# Mutations in a minibinder against an ASCH domain-containing protein

The target was an ASCH domain-containing protein from Hyphomicrobiales, or possibly one domain of it. The site combined its N-terminal segment with nearby loops, strands and a helix toward the C-terminus.

Target sequence: MTNLDLFKQDFVLSIKPEYATRIVDGLKKVELRRRFPYGTATDAKLFIYATVPLQAVLGYATIEEVRRLPVPEIWRQYHEVAYIDKPAFDEYYGDLGEGYVLVLRDPVKLDIPVPLDELKAKLKFTPPQSFTYADDAFRKIIYGH

Starting minibinder, 67 residues: QLSDAEKNRRLMELLNHALSGLPNITEGQKEKKKQFFRALSIADKTELLREQYEGFGHDDIDWSIFQ

Structures and outcomes alike came from computation, and nothing was measured.

In the starting model, the binder's three helices gathered around target L6 and F7. The loop after helix 1 lay against target Q9, Y133, D135 and D136, while helix 3 also reached target P37, Y38 and F131. Each mutation was made in the best binder so far, called the working design.

## 1. N24K

Binder N24, in the loop after helix 1, rested against target D136. For N24K, the model expected binding to fall. The mutant could not be placed reliably, so the reason was unclear, but a positive charge offered to D136 was evidently not enough.

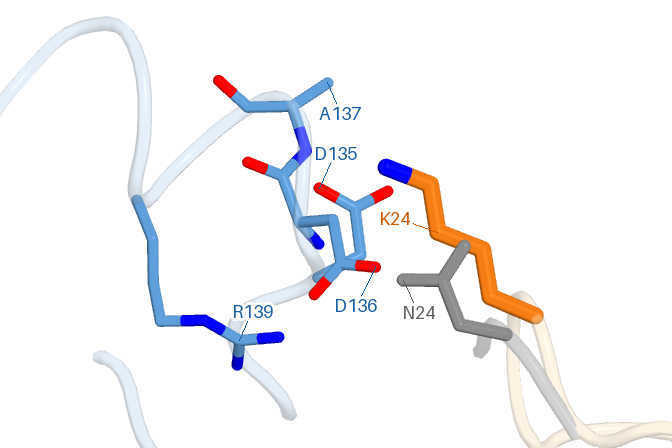
N24K overlaid on the earlier pose, with the old side chain gray, the new one orange and target D135, D136 and R139 blue. Throughout, dashed lines are the polar contacts of just the one model drawn; a bond that most other predictions lack is treated as absent in the text.

## 2. P23R

Next door, binder P23 contacted target Q9, Y133 and D135. P23R yielded a looser predicted binder, with no dependable pose. Proline restricts the backbone and presents a compact ring, and a flexible arginine probably gave up both advantages.

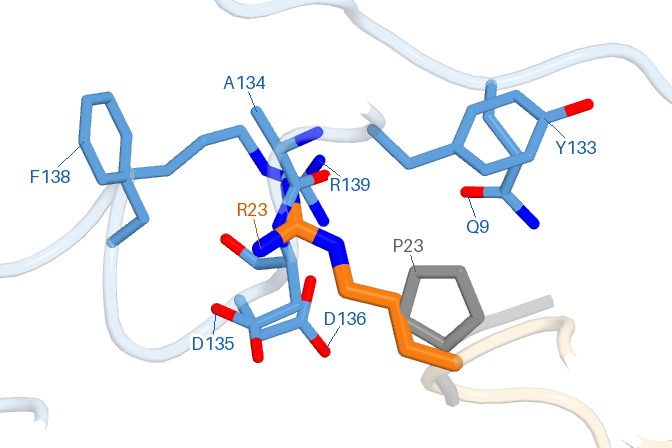
P23R overlaid on the earlier pose, near target Q9, Y133 and D135.

## 3. L15K

The binder was changed by L15K in helix 1, where the leucine lay against target L6 and F7. What followed was impaired predicted binding. No clear complex emerged, plausibly because burying a charge against these hydrophobic residues is costly.

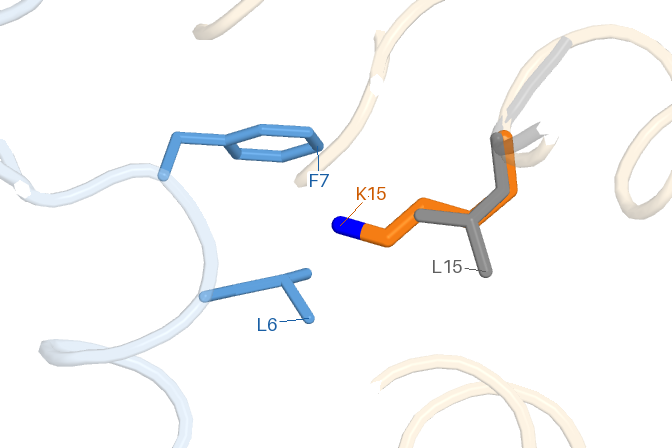
L15K superposed on the earlier pose, beside target L6 and F7.

## 4. L48Y

Binder L48 met the same target pair, L6 and F7, from helix 3. Once L48Y was introduced, the modelled binder became neither tighter nor weaker, and leucine stayed. The tyrosine touched target L4 and L6 and hydrogen-bonded to the L4 backbone, while binder N24 gained a hydrogen bond to the backbone of target D136. These gains may merely have offset the lost F7 contact.

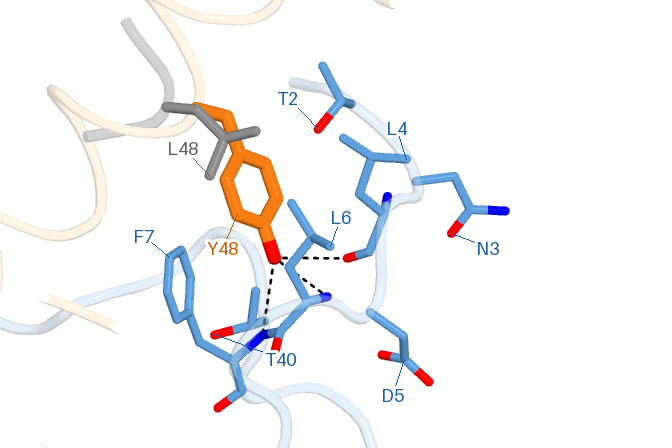
L48Y with target L4, L6 and F7.

## 5. E54W

Binder E54, in helix 3, only grazed target R35. Checked in silico, E54W looked like a downgrade. There was no trustworthy pose, and so light an original contact explained little, though tryptophan may have been too bulky or too hydrophobic here.

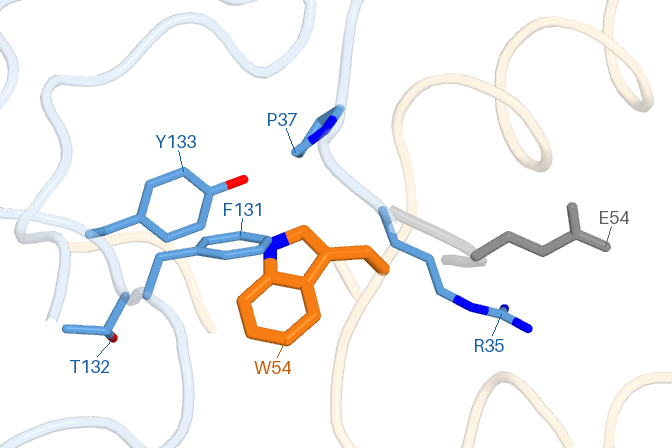
E54W overlaid on the earlier pose, near target R35, P37 and F131.

## 6. G21L

At the end of helix 1, binder G21 made marginal contact with target Y133. Against the working design, the G21L mutant lost on predicted affinity, and its placement was uncertain. Glycines at helix ends often adopt backbone angles that leucine tolerates poorly, so the following loop may have been disturbed.

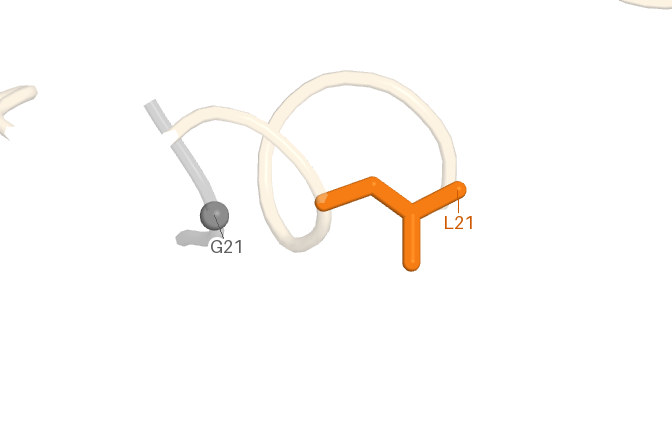
G21L, with no target residue near enough to draw.

## 7. N24V

N24V put a branched hydrophobic side chain in place of the loop asparagine that leaned on target D136. The model expected binding to drop, leaving the starting sequence as the working design. No convincing pose was found; valine probably suited this charged patch poorly, having no side-chain polar group.

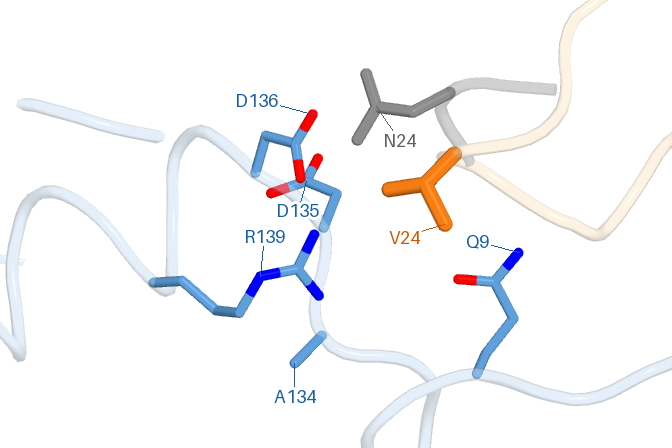
N24V superposed on the earlier pose, near target D135, D136 and R139.

## 8. N24D

N24D kept the shape of the asparagine beside target D136 and added a negative charge. It yielded a far tighter predicted binder, which became the working design.

Binder D24 lay against target D135 and D136, hydrogen-bonded to the D136 backbone and formed a salt bridge with target R139. These interactions apparently outweighed repulsion from D136, and neither lysine nor valine could have supplied that bridge. Elsewhere, binder K33 and F36 picked up target M1, while binder L48 left target L6 and F7.

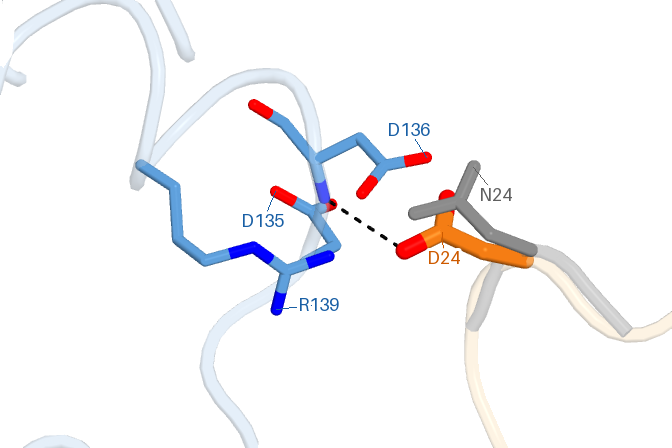
N24D with target D135, D136 and R139.

## 9. I25V

The binder was next changed by I25V, at a loop position with no consistent target contact. Predicted binding was enhanced, and the mutation was carried forward with N24D. The valine only brushed target Q9, too little to explain the gain, although a smaller side chain may have helped the loop settle.

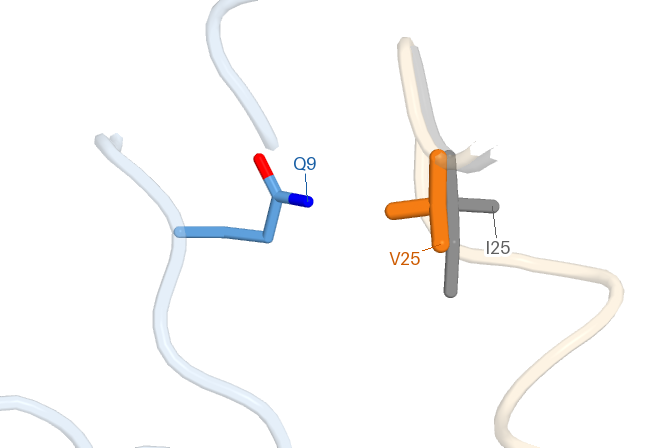
I25V beside target Q9.

## 10. E54D

In the working design, binder E54 now made a backbone hydrogen bond with target R35. With E54D introduced, computed binding became neither stronger nor weaker, so glutamate was retained. Aspartate just touched R35. The position seemed to accept either acid, though it had not accepted tryptophan.

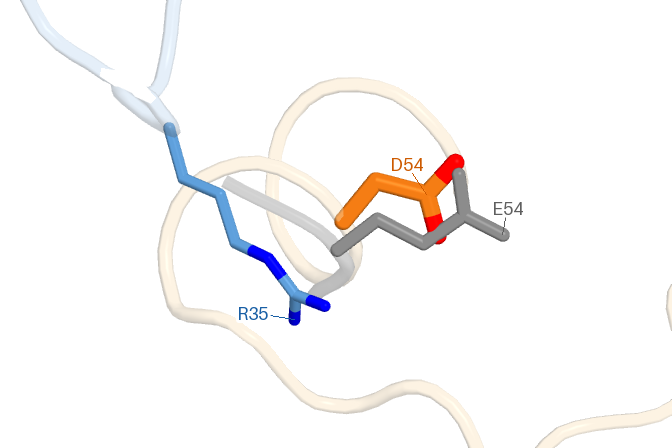
E54D beside target R35.

## 11. E51D

Binder E51, in helix 3, lay against target Y38 and hydrogen-bonded to it. In silico, E51D looked like an upgrade, and it joined the working design. The aspartate contacted target P37 and Y38 and hydrogen-bonded to the backbone of Y38 and G39. The shorter side chain probably held its carboxylate at a better distance from that loop's amides.

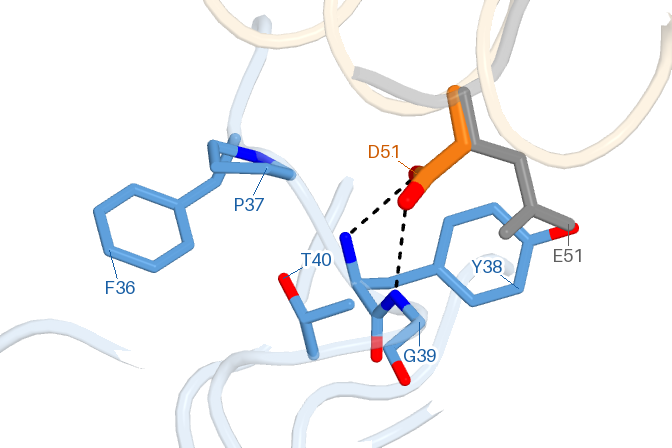
E51D with target P37, Y38 and G39.

## 12. F37D

From helix 2, binder F37 pressed against target L6. Compared with the working design, the F37D mutant lost heavily on predicted affinity and had no reliable pose. Replacing the ring with a small acid likely stripped hydrophobic cover from L6, and may also have loosened the binder's own core.

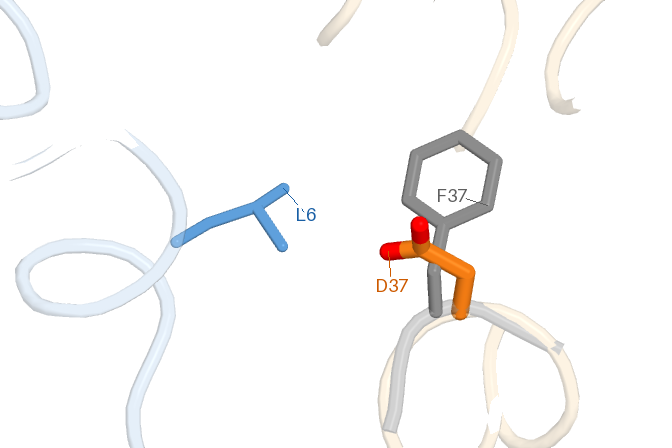
F37D overlaid on the earlier pose, beside target L6.

## 13. Q52L

Binder Q52, in helix 3, touched target F7 and hydrogen-bonded to target Y133. For Q52L, the model expected binding to fall sharply.

Leucine kept the F7 contact but lost the hydrogen bond. Binder L22, V25 and Q29 now met target L6, while binder L15 left it. Binder P23 also lost its backbone hydrogen bond to target Q9, and binder K33 its contact with target M1. The bond to Y133 may therefore have helped align the whole interface.

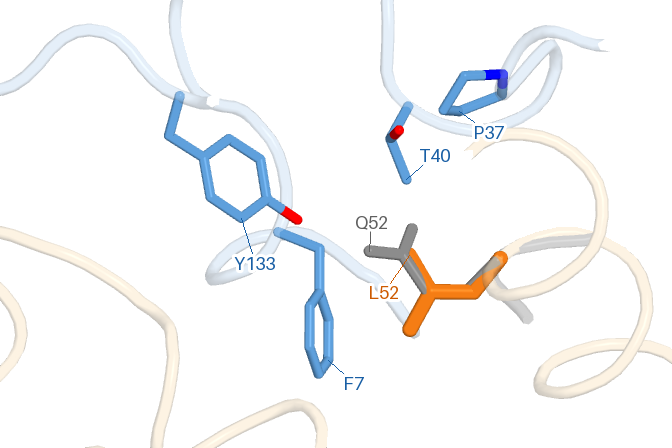
Q52L with target F7, P37, T40 and Y133.

## 14. D51T

Binder D51 sat against target P37 and Y38, bonded to the backbone of Y38 and G39. D51T yielded a much looser predicted binder that could not be positioned with confidence. Since aspartate and glutamate had both engaged this loop, threonine probably lacked the necessary charge or reach.

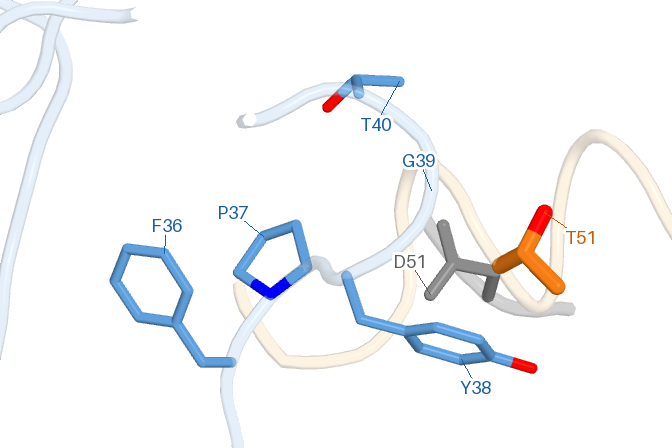
D51T superposed on the earlier pose, near target P37, Y38 and G39.

## 15. F56Y

The binder was changed by F56Y, adding a hydroxyl to the helix 3 ring that nestled among target P37, F131 and Y133. A severe impairment of predicted binding followed, with no well-defined complex. The hydroxyl may have found neither room nor a hydrogen-bonding partner.

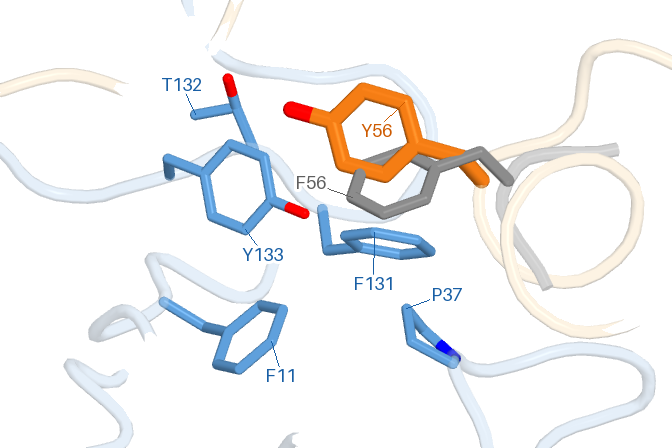
F56Y overlaid on the earlier pose, among target F11, P37, F131 and Y133.

## 16. L48F

By this stage, binder L48 in helix 3 contacted target N3. Once L48F was introduced, the modelled binder became far weaker.

The phenylalanine reached target L6, F7 and T40, and binder Q52 gained a hydrogen bond to T40. However, binder L15, K33 and L49 lost target L6, M1 and F7, respectively, so the ring may have displaced useful packing. Size alone could not explain this, because tyrosine had been neutral in the starting design; its hydroxyl or the different background may have mattered.

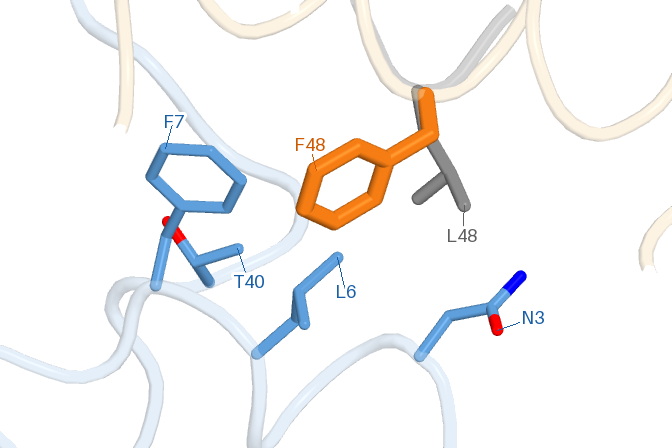
L48F with target N3, L6, F7 and T40.

## The final design and the target's preferences

The best design was N24D+I25V+E51D, which had a confidently modelled interface and was predicted to bind far better than the start.

Final sequence: QLSDAEKNRRLMELLNHALSGLPDVTEGQKEKKKQFFRALSIADKTELLRDQYEGFGHDDIDWSIFQ

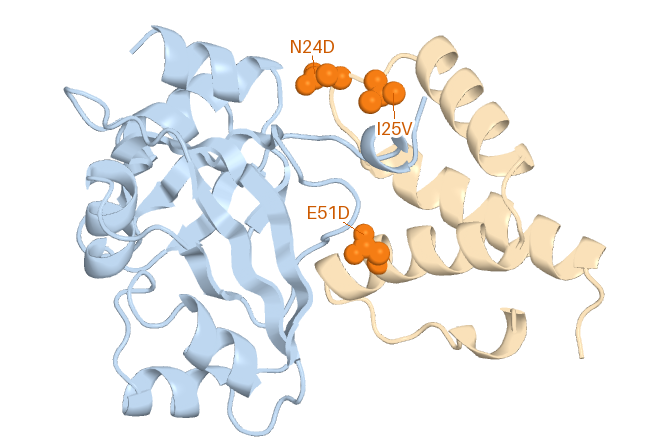
The final complex, with the target pale blue, the binder pale orange and the side chains changed by N24D+I25V+E51D as orange spheres.

The predictions favored a hydrophobic enclosure for target L6 and F7, built from binder L15, A18, L19, L22, F37 and L49. Binder F56 filled a second patch at target P37, F131 and Y133, where phenylalanine was much preferred to tyrosine.

Around these patches, they favored precisely placed polar groups: aspartate at binder position 24 for target R139 and the D136 backbone, aspartate at 51 for the backbone of target Y38 and G39, and glutamine at 52 for target Y133. Binder K33 and D59 also made polar contacts but were never varied. In and beside the binder's first loop, the compact G21, P23 and V25 fared best.

The predictions argued against lysine at binder position 15, aspartate at 37, tryptophan at 54, and swapping the polar anchors for side chains unable to make the same bonds. Aromatic rings at 48 brought no predicted benefit, even though they made new contacts.